Biochemist: An arginine sits on a helix of this putative glutaredoxin protein, with glutamates close by. How does an antibody Fv fit the surface around it?

The target is: MGIHVLVRTTPPCGYCVKTKALLDMKGLAYTTEDHETPERVEAFKNAGHRSFPRVFIDDELIGGFDELQAHLQDKSSGDDDF

The starting Fv is: VH: QVQLQESGPGLVKPSETLSLTCTVSGFSVSRNNLHWVRQAPGKGLEWLGVITYSGKLYYNTPFTSRLTISVDTSKNQFSLKLSSVTAADTAVYYCAREGVYYLRHWGQGTLVTVSS VL: EIVLTQSPDFQSVTPKEKVTITCRASQSVSKYLHWYQQKPDQSPKLLIKHATTLESGIPSRFSGSGSGTDFTLTINSLEAEDAATYYCQQSVSGHWTFGQGTKLEIK

In silico complex, binder last:
């Protein structure tokens, strides 16, 4: 499972922090891509992205923090199995 | 297993509309940025345009008046229409799926010939 | 429009030699420069993404370098199967562009 997260740190991005924390808590490996330069922000906007973070799993866009959280709960199958 | 496959008529008459469909599997057209690229015989790759998952459309400048890219989410397909074709539009047409700012998955390509 | 100019257009090469292909962008593209290989009658295949990152399944003899405007694709020990056309591509602008291509043939 390849997890890649589009992030920024300037200005501060609370959902980027929450997303990294969720992945760390689940023990899932991931990579990040910082969007702190004009060229990277331009590429981000031109790709149709409107908010940080953007989470990809195996090149498929899952969404932001809320969508990732829901995605990981579906994969866990039932609360009894945890 | 991500797959893309182009389909449509291999022969189109001058002045008519070239119409192609890309059928995909292993991903949803509604969550991906989807591109068309073409290659005239013996020539280089030419980017035609993209439809993003958020609905943005970008067309390469020479094609802005003739090119339409659209998505059919119910069939998990996206399409290319190029109007008013000439012999210069003869090419292999590829559909492709954007990864994170690059094209990782390509269809096998389909040759479209524009001839009387 | 961001123009990508590759050099050389064509090169006849001997197996096991080192090959270098360059790509120059008309303005900065940061690291968003990617390399593709296209063999005759085949679809393009991603080799290098984000200037330097080798795509999974691509032999380690391929490498990429550069940032901004000047980029290089290197094949450290050419094999016969590497005879192909190579393209660079930028993804910063809303209008993506490819370089004109570099054809490698085996002597």
């Amino acid at each position: 499972m390849g997890i890649h997260v589009l992030v920024r740190t300037t200005p501060p991005c609370g959902y980027c922090v929450k997303t990294k924390a969720l992945l760390d808590m689940k023990g899932l490996a991931y990579t990040t891509e910082d969007h702190e330069t004009p060229e990277r922000v331009e590429a981000f906007k031109n790709a149709g992205h409107r908010s940080f973070p953007r989470v990809f799993i195996d090149d498929e866009l899952i969404g932001g923090f809320d969508e990732l959280q829901a995605h990981l709960q579906d994969k866990s199958s039932g609360d009894d199995d945890f | 297993q991500v797959q893309l496959q182009e389909s449509g008529p291999g022969l189109v008459k001058p002045s008519e509309t070239l119409s192609l469909t890309c059928t995909v599997s292993g991903f949803s057209v509604s969550r991906n940025n989807l591109h068309w690229v073409r290659q005239a015989p013996g020539k280089g790759l030419e980017w035609l345009g993209v439809i993003t998952y958020s609905g943005k459309l970008y067309y390469n400048t020479p094609f802005t008046s003739r090119l339409t890219i659209s998505v059919d989410t119910s069939k998990n397909q996206f399409s290319l229409k190029l109007s008013s074709v000439t012999a210069a539009d003869t090419a292999v047409y590829y559909c492709a799926r954007e990864g994170v700012y690059y094209l990782r998955h390509w269809g096998q390509g389909t040759l479209v010939t524009v001839s009387s | 429009e961001i123009v990508l100019t590759q050099s050389p257009d064509f090169q006849s090469v001997t197996p096991k030699e080192k090959v270098t292909i360059t790509c120059r962008a008309s303005q900065s593209v940061s690291k968003y420069l990617h390399w593709y290989q296209q063999k005759p009658d085949q679809s393009p295949k991603l080799l290098i993404k984000h200037a330097t990152t080798l795509e999974s399944g691509i032999p380690s003899r391929f490498s990429g370098s550069g940032s901004g405007t000047d980029f290089t694709l290197t094949i450290n020990s050419l094999e016969a199967e590497d005879a192909a056309t190579y393209y660079c591509q930028q993804s910063v602008s809303g209008h993506w562009t490819f370089g004109q291509g570099t054809k490698l043939e085996i002597k």

Structural biologist: Every structure and binding outcome here is a computed prediction, and none is a measurement. Numbering runs sequentially along each chain. Each mutant is built on the best design so far, the reference, and compared with it.

Biochemist: Heavy Y53 in CDR-H2 lies against target G48, H49 and L61 and hydrogen-bonds to H49. How does Y53F rank?

Structural biologist: Far below the reference in predicted binding. The ring keeps its packing, but the H49 bond goes, and heavy S54 loses target G48. The hydroxyl probably helps position this loop.

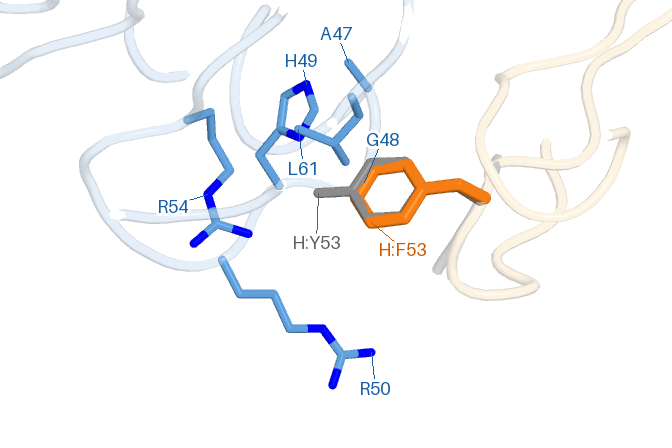
Heavy Y53F, with the old side chain gray, the new one orange, and target residues including G48, H49 and L61 blue. The close-ups each come from a single predicted structure, whose polar contacts are dashed; a bond that most other predictions lack is treated as absent in the text.

Biochemist: Heavy Y101 in CDR-H3 touches target E33, H35, A43, F44 and A47, hydrogen-bonding to H35. Does Y101M help, hurt or do neither?

Structural biologist: It is predicted to hurt badly. Methionine retains only A43 and A47, although heavy Y102 gains a bond to target D59. A flexible chain seems a poor substitute for a broad ring with a polar tip.

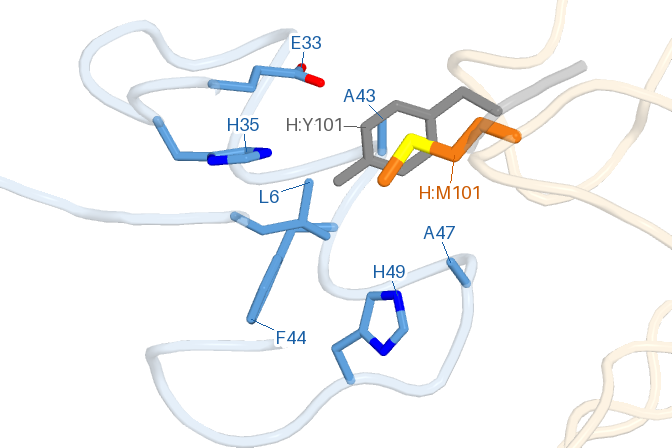
Heavy Y101M beside target H35, A43, F44 and A47.

Biochemist: Heavy S54 bonds to target G48 and R50, while heavy V100 rests on the target's strand residues H4 and F56. Does S54T with V100W qualify as an improvement?

Structural biologist: It doesn't; predicted binding goes down. Threonine keeps the G48 bond but loses the backbone bond to R50, and tryptophan reaches no new partner. Extra bulk at either position could be responsible.

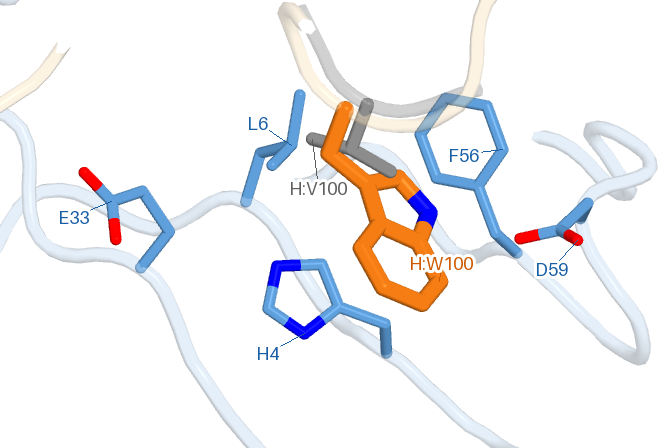
Heavy V100W near target H4, L6 and F56.

Biochemist: Back to heavy Y101, spanning target H35 and the helix. Where does Y101L land?

Structural biologist: Far below the reference, as modelled. Leucine only grazes target A43 and A47 and cannot bond to H35. Hydrophobicity alone appears insufficient here.

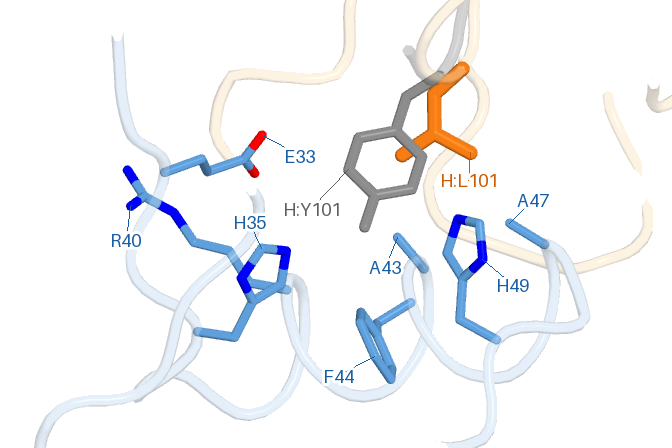
Heavy Y101L with target H35, A43, F44 and A47.

Biochemist: Heavy Y101I replaces that same tyrosine, together with light H50Y in CDR-L2, where the histidine just brushes target E33. How does the pair rank?

Structural biologist: Far below the reference in the prediction. The mutant has no reliable modelled placement, so I can't describe its contacts or divide the blame between the swaps.

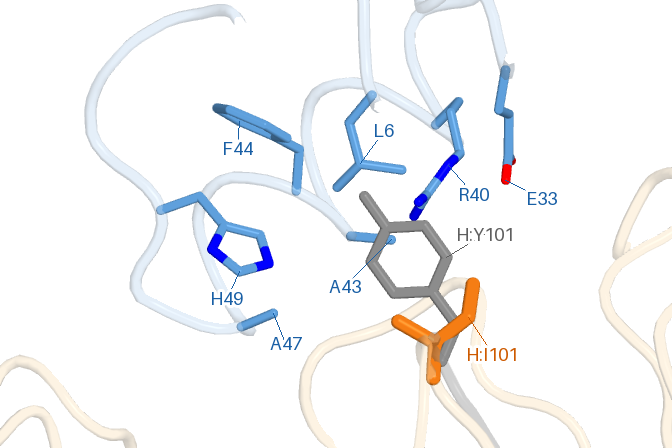
Heavy Y101I with target E33, A43, F44 and A47.

Biochemist: Heavy N33 in CDR-H1 hydrogen-bonds to the backbone of target A47. How do you rate N33I combined with light H50D, at the histidine skimming target E33?

Structural biologist: It hurts predicted binding severely. Isoleucine cannot make the A47 bond, the aspartate finds no lasting partner, and heavy Y53 and S54 stop packing against target G48. The lost bond may matter, as may an acid near E33.

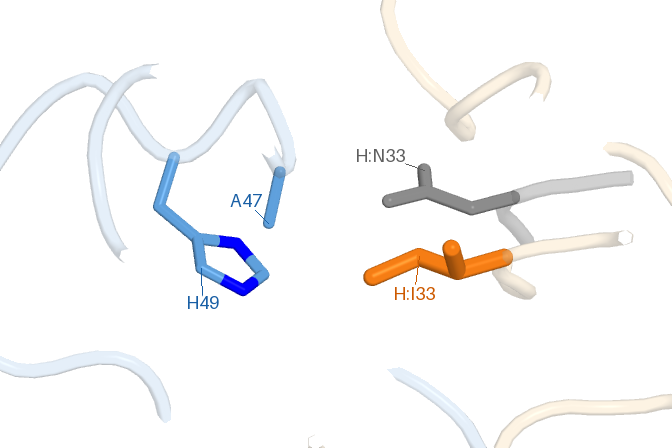
Heavy N33I beside target A47 and H49.

Biochemist: Light L33 in CDR-L1 has no persistent contact with the target. If I can only afford improvements, does L33V qualify?

Structural biologist: It qualifies; predicted binding goes up, and this becomes the reference. Valine makes no lasting contact either, so the contacts don't explain the gain. Perhaps the smaller side chain lets the loop settle differently.

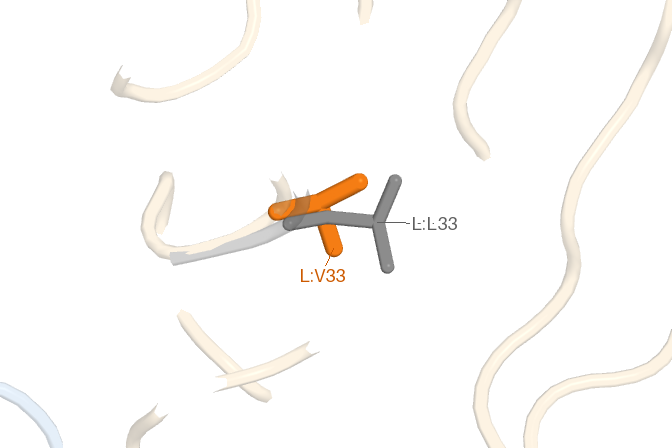
Light L33V, with no target residue near enough to draw.

Biochemist: Heavy V100 now touches target H4, L6 and F56, and light S28 hydrogen-bonds to target E39. Where does heavy V100F with light S28Y land?

Structural biologist: Far below the reference, by prediction. Phenylalanine trades L6 for target D59, and tyrosine leans on E39 without the bond. As in the V100W mutant, heavy Y53 loses target G48, which suggests crowding, though neither aromatic swap appears alone.

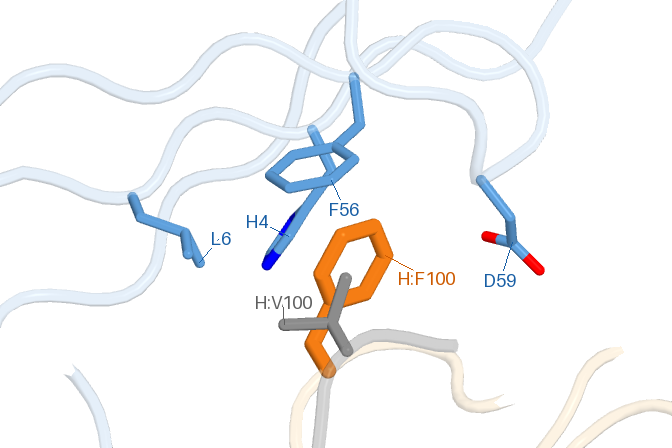
Heavy V100F among target H4, L6, F56 and D59.

Biochemist: Light Y32 hydrogen-bonds to target E33 and lies against it, R40 and A43. How should Y32R be ranked?

Structural biologist: Far below the reference in computed binding. Arginine forms a salt bridge with E33, but light K31 loses its own, and the A43 contact disappears. The new positive charge also sits beside target R40, which probably repels it.

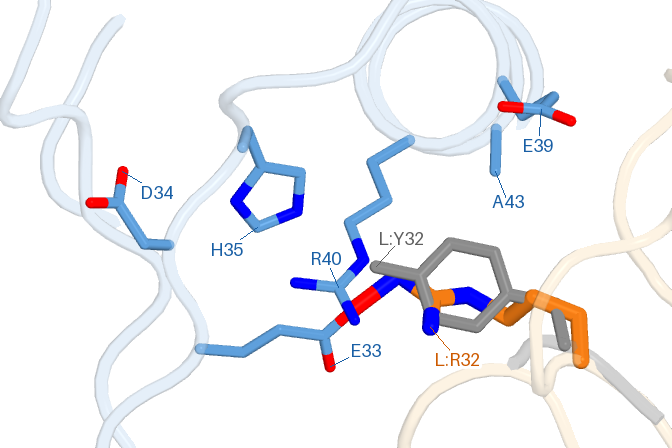
Light Y32R near target E33, R40 and A43.

Biochemist: Light S91 in CDR-L3 makes glancing contact with target A43. Is S91T helpful, harmful or neutral?

Structural biologist: Harmful, the prediction says. Its backbone gains a bond to target R40, but heavy Y101 loses target F44 and A47, and heavy Y58 loses its bond to target N46. The added methyl may shift how the helix sits.

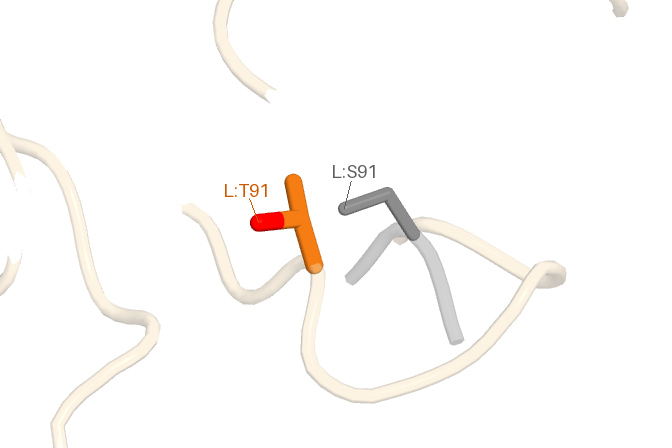
Light S91T, with no target residue within drawing range.

Biochemist: In this reference, heavy Y101 bonds to target H35 and also touches A43, F44 and A47. Does Y101H make the cut?

Structural biologist: It doesn't; expected binding drops sharply. Histidine keeps only A43. It is aromatic and polar, but apparently too short to cover the helix and reach H35.

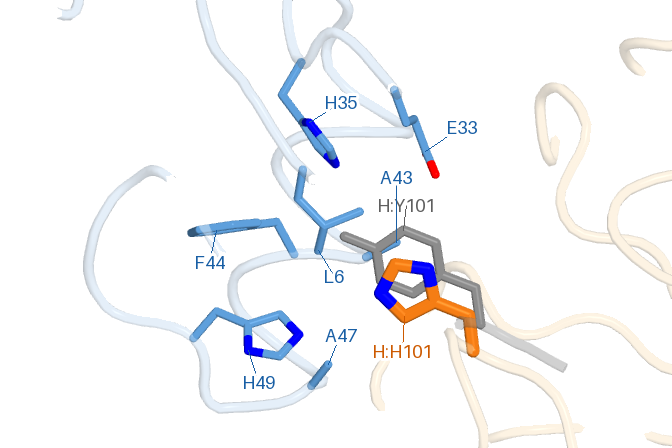
Heavy Y101H facing target H35, A43, F44 and A47.

Biochemist: Light K31 forms a salt bridge with target E33 while lying against the positive R40. Where does K31I land?

Structural biologist: Above the reference in predicted binding, so it is carried forward. Isoleucine still touches R40, while E33 gains a bond from light H50 and packing from heavy Y101. Relieving the repulsion plausibly outweighs losing the bridge.

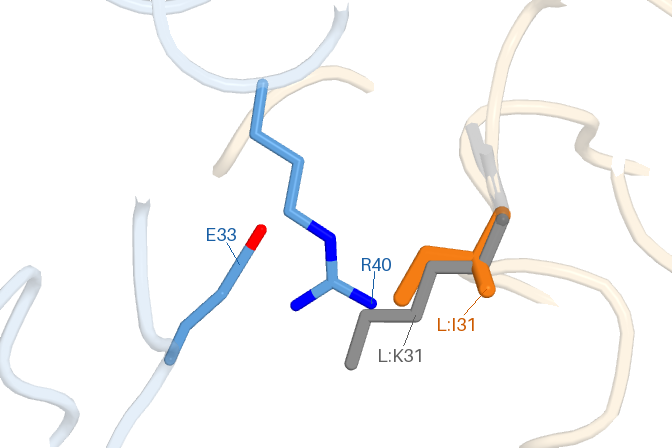
Light K31I beside target E33 and R40.

Biochemist: Heavy N33 still bonds to the backbone of target A47. How does N33S alone rank?

Structural biologist: Below the reference, as computed. Serine scarcely reaches A47, and heavy T52 loses target G48. Together with the isoleucine mutant, this suggests the position needs both reach and a hydrogen-bonding group.

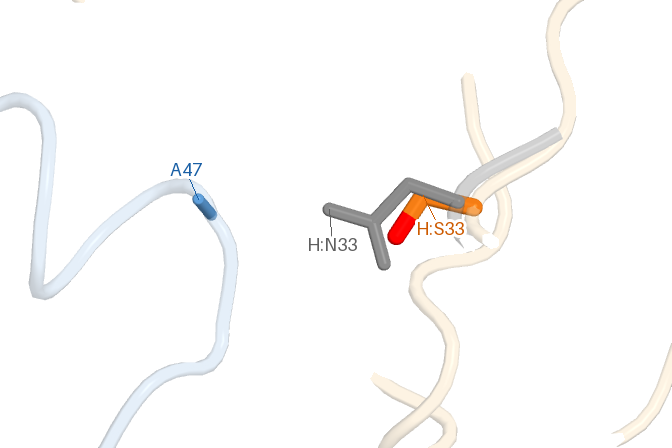
Heavy N33S next to target A47.

Biochemist: Heavy R104 forms a salt bridge with target D59; light S30 touches target E39 and hydrogen-bonds to R40. How do you rate heavy R104S plus light S30D?

Structural biologist: The pair helps predicted binding and joins the reference. Aspartate forms a salt bridge with R40 and bonds to target T37, despite the like charge of E39. Serine gives up the D59 bridge but stays in contact, while heavy N32, R97 and Y102 gain contacts with target E60, D58 and D59, respectively. Pairing with R40 is an attractive explanation, but neither swap can be credited separately.

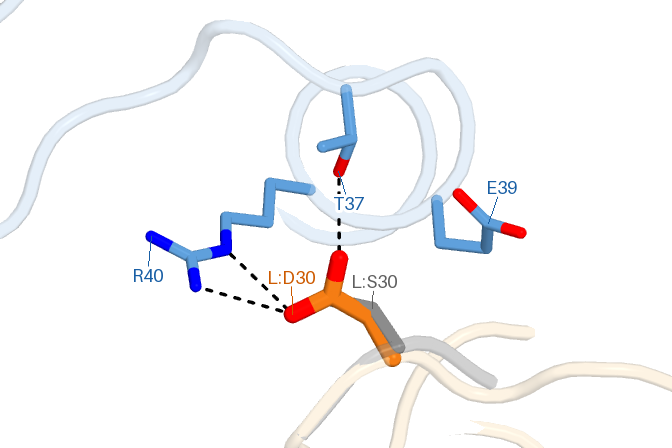
Light S30D with target T37, E39 and R40.

Biochemist: Heavy K56 in CDR-H2 hydrogen-bonds to the backbone of target K45. Does K56Q earn a place in my budget?

Structural biologist: It doesn't; predicted binding is about flat, so lysine stays. Glutamine loses the bond and only skims target K45, N46, G48 and R50, suggesting that bond contributes little.

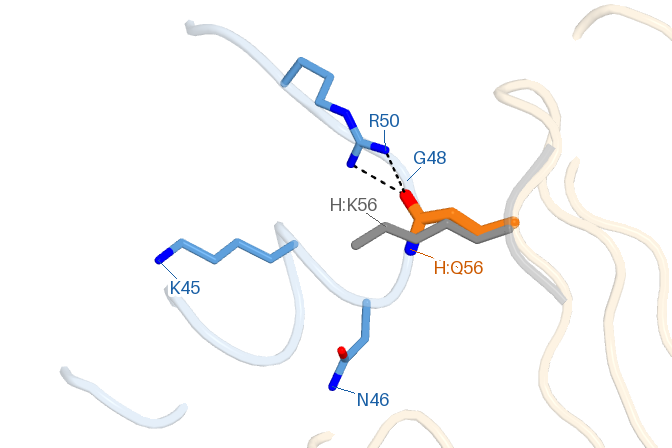
Heavy K56Q near target K45, N46, G48 and R50.

Biochemist: Which design ranks best overall?

Structural biologist: The one carrying light S30D, K31I and L33V with heavy R104S. Its modelled interface is confident, and its predicted binding is far better than the starting design's.

Its sequence is: VH: QVQLQESGPGLVKPSETLSLTCTVSGFSVSRNNLHWVRQAPGKGLEWLGVITYSGKLYYNTPFTSRLTISVDTSKNQFSLKLSSVTAADTAVYYCAREGVYYLSHWGQGTLVTVSS VL: EIVLTQSPDFQSVTPKEKVTITCRASQSVDIYVHWYQQKPDQSPKLLIKHATTLESGIPSRFSGSGSGTDFTLTINSLEAEDAATYYCQQSVSGHWTFGQGTKLEIK

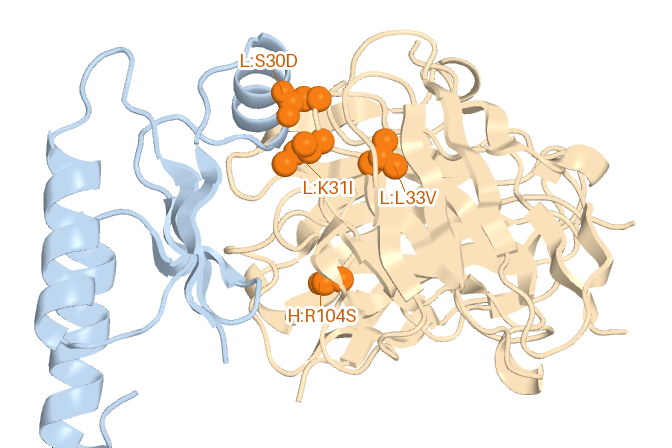
The whole final complex, with the target pale blue, the binder pale orange, and side chains that differ from the start as orange spheres.

Biochemist: So what does this target want from a binder?

Structural biologist: The predictions favor tyrosines that both pack and hydrogen-bond: heavy Y101 at target H35 and the helix, heavy Y53 at target H49, and light Y32 at target E33. Heavy N33 supplies an amide long enough to reach the target's A47 backbone.

Around target R40, they favor an uncharged side chain at light 31 and an acid at light 30, the latter supported only alongside heavy R104S. Smaller residues suit light 33 and 91, valine and serine respectively, and valine probably suits heavy 100. Heavy 56 tolerates lysine or glutamine. The predictions argue against positive charge beside R40, extra bulk against the target's strands, and any swap that strips those tyrosines of their ring or hydroxyl.